# Designing a minibinder against a Paraburkholderia MafI family immunity protein

A tryptophan stands out on the helical face of this target, a MafI family immunity protein from Paraburkholderia, with tyrosines, aliphatic side chains and charged residues around it. The binder is an 85-residue minibinder. Binding has not been measured: every structure and effect described here is a computed prediction.

Target sequence: MTPAESDTLYAVRHCFVTFRRNTDLVGRDEELIGYLLEGIDAVLGGCEEGVPLDVLLYMLRWGARDTKLLELVEIQIRLLEDLGVLPASDPEEP

Starting binder: MSLLSKFYSAKRRKKFLRKVLSFLLKMVKRLIKKGKKEAEEIYIKVKNLKDEFDRKEANGENIDIEEFEDKALDIFFEIQRVKKQ

The two are predicted to dock like this:
């Protein structure tokens, strides 16, 4: 993982930590963001056996009920895809 | 309305879903290898869900994407509970 990729993951982590600190998330949303932060920490620590970040972000995107959390997730997914940290979605058919 | 429909076509959502179902199956198989007996029941659930998705996709049948996403999420939570035990 390059320094630029590492810096990006730290920034993404900070966004979710800050969101959690400023929002009283409960239940499913709190559990999902917790699993995401664990996954980011595993990647930053070099653990290859963790849940893939794209799967964790998809689970959060699918399951989260807080609208602002969903918007944050979409922003972070697109950022990570654009920077090559996540594999890009398949291109749309020509 | 799901935020996903604002940003993703049905075709892209199916591709994400296929990747997730394959990964969930891998997670459950790992838990079974580690001796987590509770994972065997979850294996049946995720295998059946993935096989149904794959059959519908192969046959060009209509897929209720939100239904599959909801079921996949439920299975993900079941896996996490077993993993934490």
């Amino acid at each position: 993982m390059t320094p630029a990729e590492s810096d990006t993951l730290y920034a993404v982590r900070h966004c979710f930590v800050t969101f959690r600190r400023n929002t009283d998330l409960v239940g499913r949303d709190e559990e999902l963001i917790g699993y995401l932060l664990e996954g980011i920490d595993a990647v930053l620590g070099g653990c290859e056996e963790g849940v893939p970040l794209d799967v964790l972000l998809y689970m959060l995107r699918w399951g989260a009920r807080d609208t602002k959390l969903l918007e944050l997730v979409e922003i972070q997914i697109r950022l990570l895809e654009d920077l090559g940290v996540l594999p890009a979605s398949d291109p749309e058919e020509p | 309305m799901s935020l996903l429909s604002k940003f993703y076509s049905a075709k892209r959502r199916k591709k994400f879903l296929r990747k997730v179902l394959s990964f969930l199956l891998k997670m459950v198989k790992r838990l079974i290898k580690k001796g987590k007996k509770e994972a065997e029941e979850i294996y049946i659930k995720v295998k059946n869900l993935k096989d149904e998705f794959d059959r519908k996709e192969a046959n060009g049948e209509n897929i209720d994407i939100e239904e599959f996403e909801d079921k996949a999420l439920d299975i993900f939570f079941e896996i996490q509970r077993v993993k934490k035990q």

The starting binder meets the target through its N-terminal loop, helix 1 and helix 3. Each mutant is made from, and compared with, the best design so far, called the template. Changes always refer to the binder.

## K19R/F77Y

Variant K19R/F77Y has lower predicted affinity than the template. In the template, Lys19 on helix 1 forms a salt bridge with target Asp54, and Phe77 on helix 3 lies against target Arg28, Glu31, Leu32 and Tyr35. The mutant has no reliable modelled pose, so its contacts cannot explain the loss. The template stays.

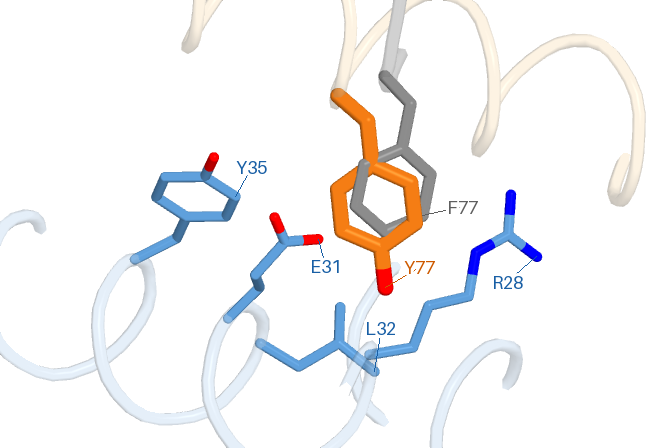
F77Y beside target Arg28, Glu31, Leu32 and Tyr35, with the old side chain gray, the new one orange and target residues blue. In every panel, a dashed line is a polar contact in that particular model; the description keeps to bonds found in a majority of the models.

## K19R

The K19R form is predicted to grip the target more tightly, and becomes the template. Arg19 keeps the salt bridge to target Asp54, which its broad guanidinium group may serve better than lysine's amine. Elsewhere, binder Arg12 gains target Ser89 and binder Leu3 leaves target Leu70. Since K19R helps alone, the previous loss points to F77Y.

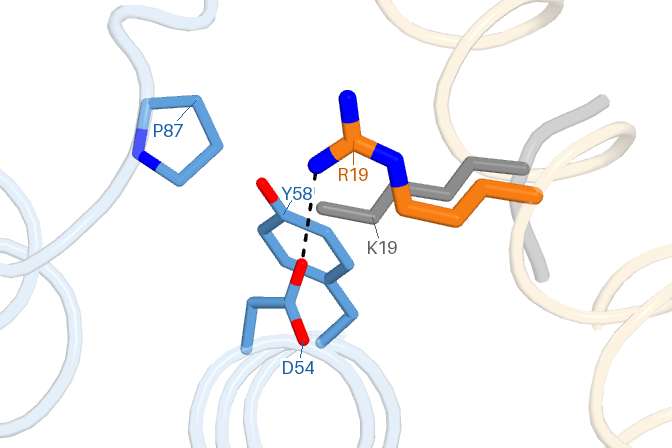
K19R with target Asp54, Tyr58 and Pro87.

## F16M

With F16M, predicted binding goes up. Both side chains pack from helix 1 against target Tyr58, so the contacts do not explain the gain, though flexible methionine may settle against that ring more easily than rigid phenylalanine. Met16 joins the template.

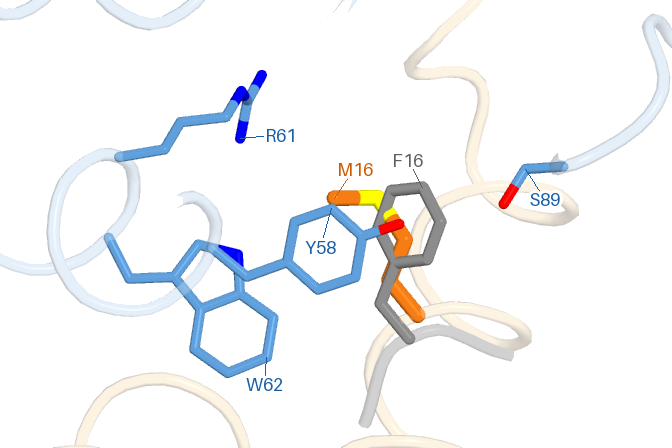
F16M with target Tyr58, Arg61, Trp62 and Ser89.

## R12L

The R12L mutant is expected to associate less readily than the template. In this template, Arg12 on helix 1 forms a salt bridge with target Glu81, whereas leucine only packs against target Ser89. Losing the charge pair is a plausible cause, and Arg12 is retained.

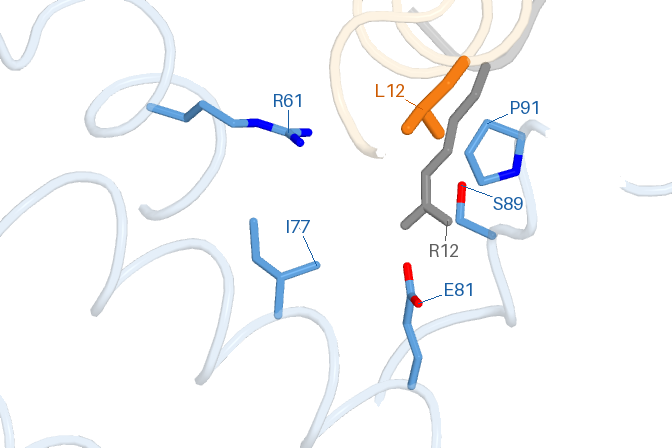
R12L with target Arg61, Ile77, Glu81, Ser89 and Pro91.

## E66D/E69D/Q80M/K84R

Were the binder to take on E66D/E69D/Q80M/K84R, the predicted result would be better binding. All four changes lie on helix 3. Asp66 packs against target Trp62, where Glu66 had no steady contact. Asp69 still packs there too, but moves its hydrogen bond from Trp62 to target Tyr58, and binder Asp70 picks up a hydrogen bond to Trp62.

Met80 replaces glutamine against target Tyr35, offering the ring a less polar partner. Arg84 only grazes target Glu31 and Tyr35, whereas Lys84 rested on Tyr35. The rearrangement around the target's aromatic residues may account for the gain, but no change is isolated. All four enter the template.

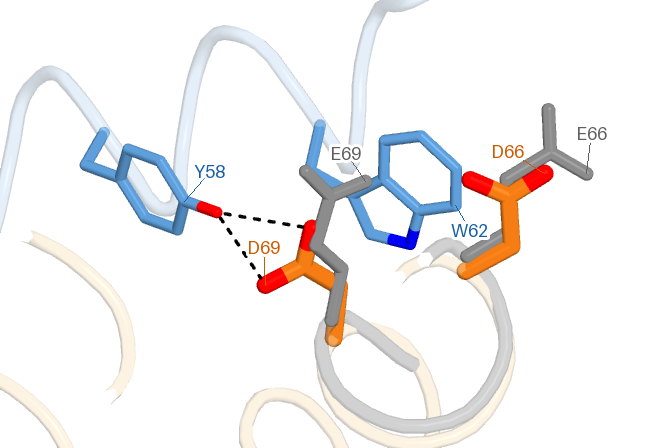
E69D and E66D with target Tyr58 and Trp62.

## F77W

Built from the new template, F77W is predicted to be a much weaker binder. Trp77 touches the same target residues as phenylalanine: Arg28, Glu31, Leu32 and Tyr35. The contacts show no clear cause, but together with F77Y the result suggests little room for a larger ring. The template keeps Phe77.

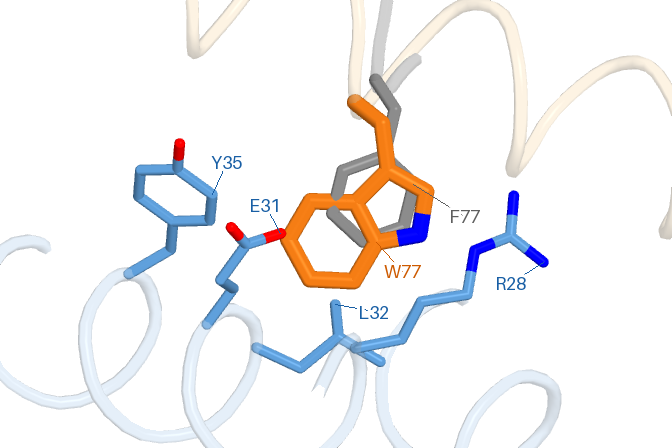
F77W with target Arg28, Glu31, Leu32 and Tyr35.

## R13L/D70L/D74Q/M80W

Variant R13L/D70L/D74Q/M80W falls far below the template in predicted affinity and is dropped. No trustworthy pose emerges. In the template, Arg13 on helix 1 only brushes the target. On helix 3, Asp70 hydrogen-bonds to target Trp62 and pairs with target Arg65, Asp74 pairs with target Arg28, and Met80 rests on target Tyr35. Removing the acidic partners of those arginines or adding bulk beside Tyr35 could each contribute.

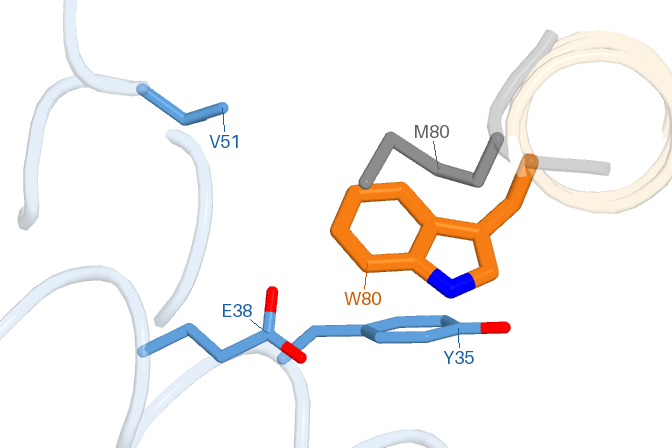
M80W with target Tyr35, Glu38 and Val51.

## R12H/R13E/D66R/F76Y

The R12H/R13E/D66R/F76Y form is predicted to hold the target far less tightly. On helix 3, Phe76 sits among target Leu32, Tyr35, Val51 and Met59, while Tyr76 retains only Met59. A hydroxyl may be poorly accommodated in this hydrophobic patch. His12 has a fainter contact with target Ser89 than Arg12, Glu13 remains peripheral, and Arg66 packs on target Trp62 as aspartate did. Blame cannot be assigned to one change, and none is kept.

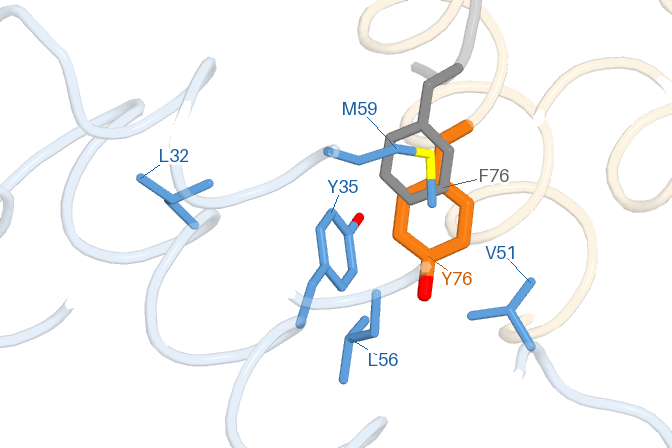
F76Y with target Leu32, Tyr35, Val51, Leu56 and Met59.

## Y8E/F23L/R30Y/D70S

With Y8E/F23L/R30Y/D70S, computed binding drops sharply. In the loop, Tyr8 packs against target Tyr58 and Arg61, but Glu8 hardly reaches Arg61, and neighbouring Phe7 loses target Ile77 and Arg78. On helix 1, Leu23 keeps target Pro52 and trades Val51 for Val55, while Tyr30 loses arginine's faint contact with target Glu49. Ser70 retains only the hydrogen bond to target Trp62. Weaker loop packing is one possible cause among several. The template stands.

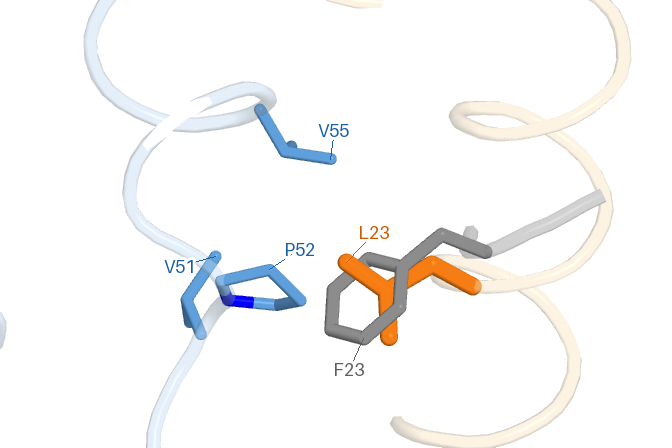
F23L with target Val51, Pro52 and Val55.

## L17K

The L17K mutant is expected to associate much less readily and is set aside. Leu17 on helix 1 only skims target Tyr58. Lys17 packs against target Trp62, while binder Asp70 loses its packing on that ring and binder Phe7 loses target Arg61. Lysine may disturb the arrangement around Trp62, or leucine may be needed to support the binder's own fold.

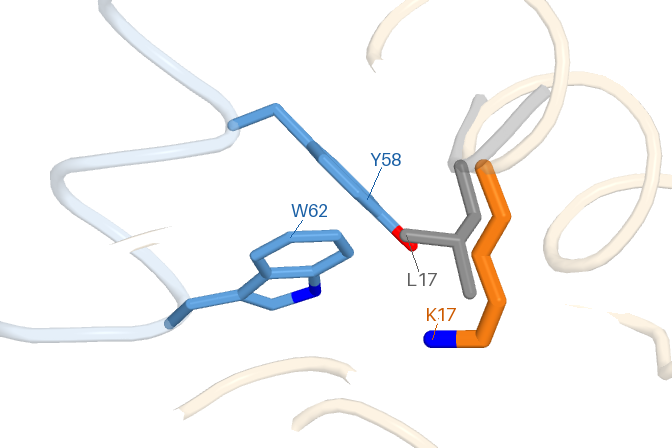
L17K with target Tyr58 and Trp62.

## R12V

Were the binder to adopt R12V, a loss of binding would be expected. Arg12 now packs against target Ser89, which the shorter valine scarcely reaches, and binder Phe7 loses target Glu74 and Ile77. Taken with R12L, this suggests that a long, basic side chain suits this polar, acidic edge better than an aliphatic one. Arg12 stays.

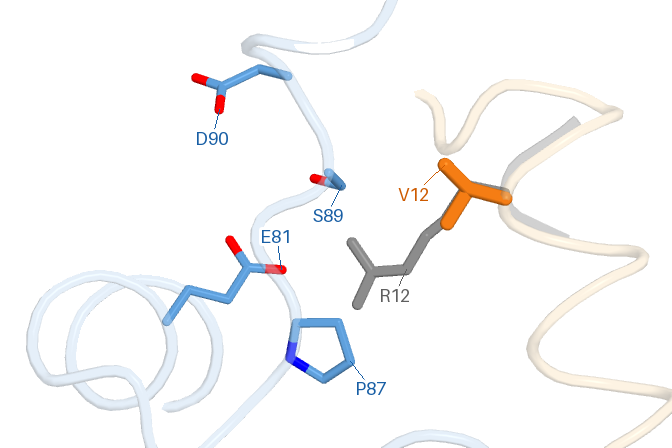
R12V with target Glu81, Pro87, Ser89 and Asp90.

## F7Y/R12A/V20T/D69A

F7Y/R12A/V20T/D69A, made from the same template, is the weaker predicted binder by a wide margin. The pose shifts. Loop residue Phe7 had nestled among target Arg61, Glu74, Ile77 and Arg78, but Tyr7 merely brushes target Asp90. Ala12 makes only faint contacts, and Thr20 on helix 1 moves from target Val55 and Tyr58 to Met59 and Trp62. Ala69 cannot hydrogen-bond to target Tyr58. Any of these could drive the shift, and none is carried forward.

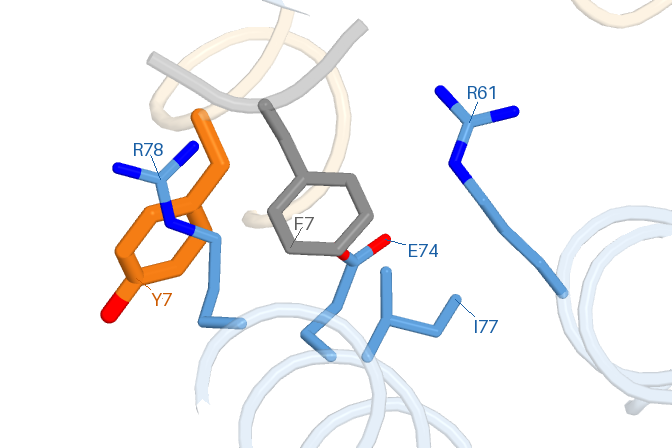
F7Y with target Arg61, Glu74, Ile77 and Arg78.

## F7I/R13S/L73A/M80E

Variant F7I/R13S/L73A/M80E has greatly reduced predicted affinity and no dependable pose. It removes the ring at loop position 7, shortens the peripheral Arg13, and trims Leu73, which packs against target Leu32 and Met59. It also puts a charge in place of Met80 beside target Tyr35. Lost hydrophobic packing is a reasonable guess, though the individual effects are unknown. The template is unchanged.

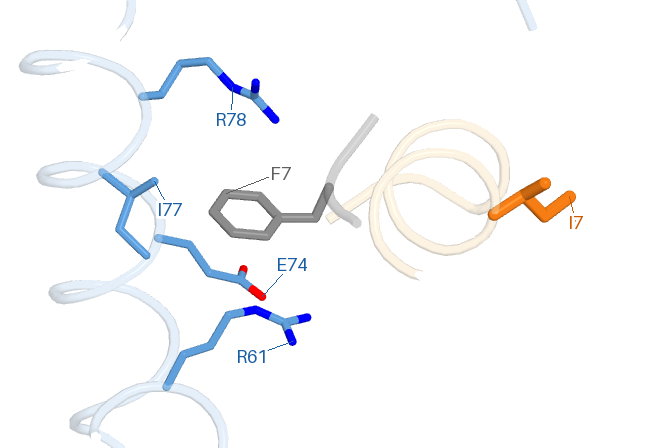
F7I, with the mutant laid onto the template's pose, beside target Arg61, Glu74, Ile77 and Arg78.

## D70Q

The D70Q form is predicted to grip the target about as tightly as the template. Gln70 preserves both the hydrogen bond and the packing with target Trp62, but gives up the salt bridge to target Arg65. That charge pair therefore appears dispensable when the Trp62 contacts survive. With no clear gain, Asp70 remains.

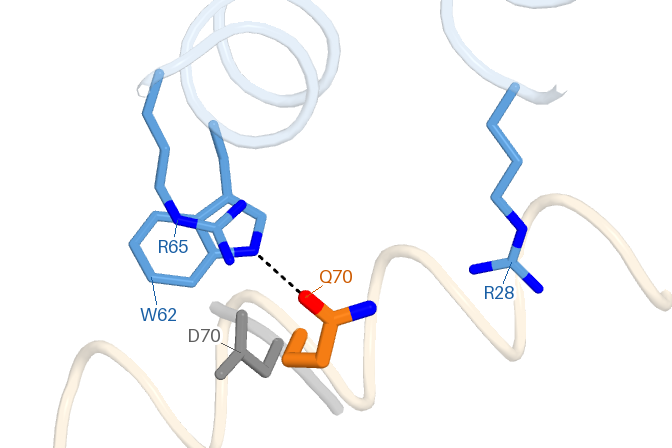
D70Q with target Arg28, Trp62 and Arg65.

## A72D

With A72D, predicted binding goes down, so Ala72 is kept. Neither side chain at this helix 3 position makes steady contact with the target. However, binder Met16 and Arg19 lose packing against target Asp54, and binder Phe76 loses target Leu32. The effect is probably indirect: aspartate favors helices less than alanine does and may unsettle the binder's fold.

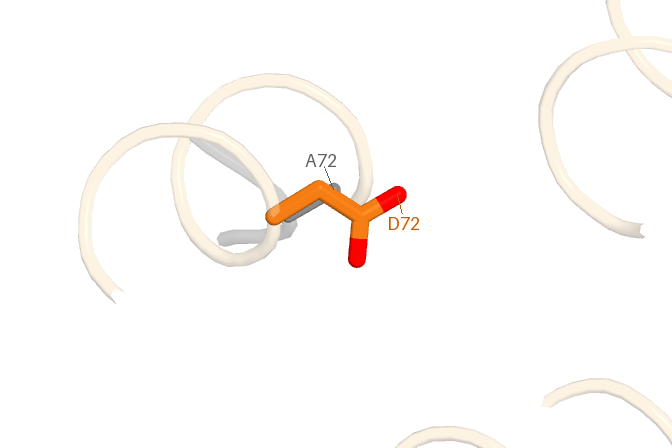
A72D, with no target residue close enough to be drawn.

## L73G

The L73G mutant is expected to associate far less readily than the template. Leu73 packs from helix 3 against target Leu32 and Met59, whereas glycine makes only glancing contact with target Met59 and Trp62. Binder Phe7 and Tyr8 also lose some packing. Glycine likely leaves a hydrophobic gap and loosens the helix. Leu73 is retained.

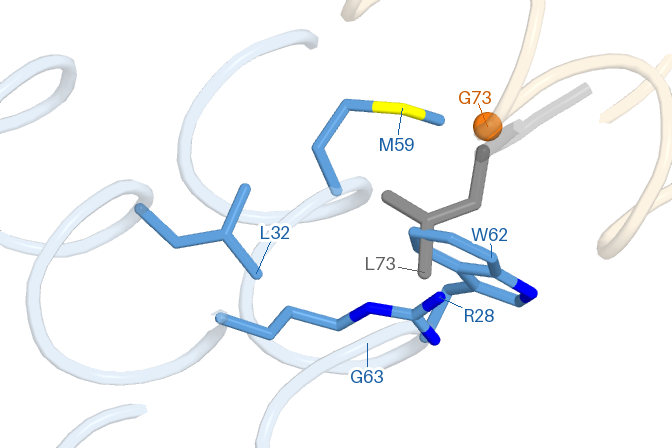
L73G with target Arg28, Leu32, Met59, Trp62 and Gly63.

## S5V/F77V

Were the binder to take on S5V/F77V, the prediction is an improvement in binding. Loop position 5 has no steady target contact before or after. Val77 keeps target Arg28 but releases Glu31, Leu32 and Tyr35. Meanwhile, binder Leu73 gains target Arg28 and Trp62, and binder Phe76 gains target Leu56.

A smaller residue at 77 may let helix 3 seat better, which fits the losses with tyrosine and tryptophan. A contribution from Val5 cannot be excluded. Both changes enter the template.

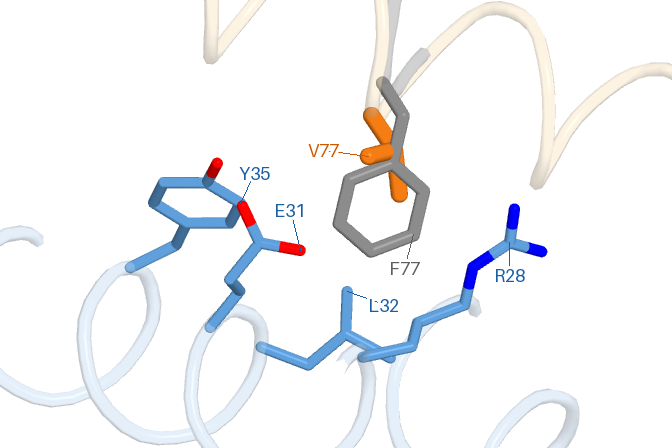
F77V with target Arg28, Glu31, Leu32 and Tyr35.

## D66Y

Built from that template, D66Y is predicted to be the weaker binder. Tyr66 packs against target Trp62 just as Asp66 does, and binder Val20 gains target Tyr58, so the contacts leave the loss unexplained. An extra ring beside the tryptophan offers no predicted advantage here, and Asp66 stays.

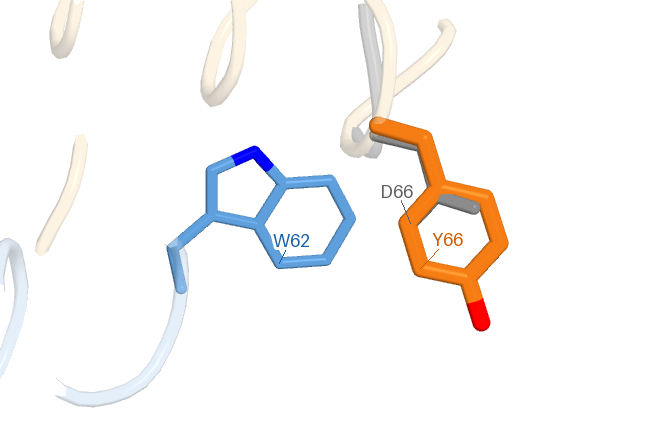
D66Y with target Trp62.

## The final design

The best design is the S5V/F77V mutant, which carries S5V/F16M/K19R/E66D/E69D/F77V/Q80M/K84R relative to the start. It is predicted to bind far better than the starting binder, and its interface is modelled with confidence.

Final binder: MSLLVKFYSAKRRKKMLRRVLSFLLKMVKRLIKKGKKEAEEIYIKVKNLKDEFDRKEANGENIDIDEFDDKALDIFVEIMRVKRQ

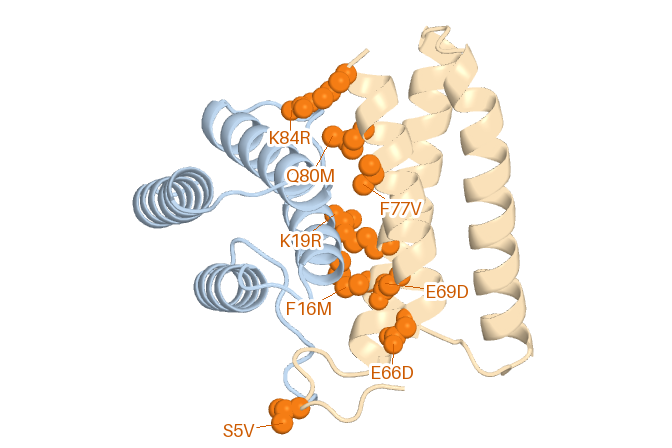
The whole final complex, with the target pale blue, the binder pale orange and side chains that differ from the start as orange spheres.

## What this target wants from a binder

The predictions favor a hydrophobic centre on helix 3. Binder Leu73, Phe76 and Met80 together cover target Leu32, Tyr35, Val51, Leu56 and Met59, with a compact valine alongside at 77. Helix 1 extends this surface through Met16 on target Tyr58, Val20 on target Val55 and Met59, and Phe23 and Met27 around target Val51. In the loop, the rings of Phe7 and Tyr8 lie against target Arg61, with Phe7 also reaching target Ile77 and Arg78. Of these positions, only 16, 73 and 77 are tested singly.

Around target Tyr58 and Trp62, the predictions favor polar side chains that pack against the rings: aspartate at binder position 66, and hydrogen-bonding partners at 69 and 70, where position 70 accepts aspartate or glutamine. At the rim they favor arginine at 19, opposite target Asp54, and at 12, near target Glu81 and Ser89. Binder Asp74, Arg81 and Arg84 complete the modelled interface by pairing with target Arg28, Glu31 and Glu38, respectively.

The predictions disfavor larger rings at binder position 77, glycine at 73, aliphatic residues at 12 and tyrosine at 66. They also disfavor lysine at 17 and aspartate at 72, where the original residues seem to matter despite having little or no contact with the target.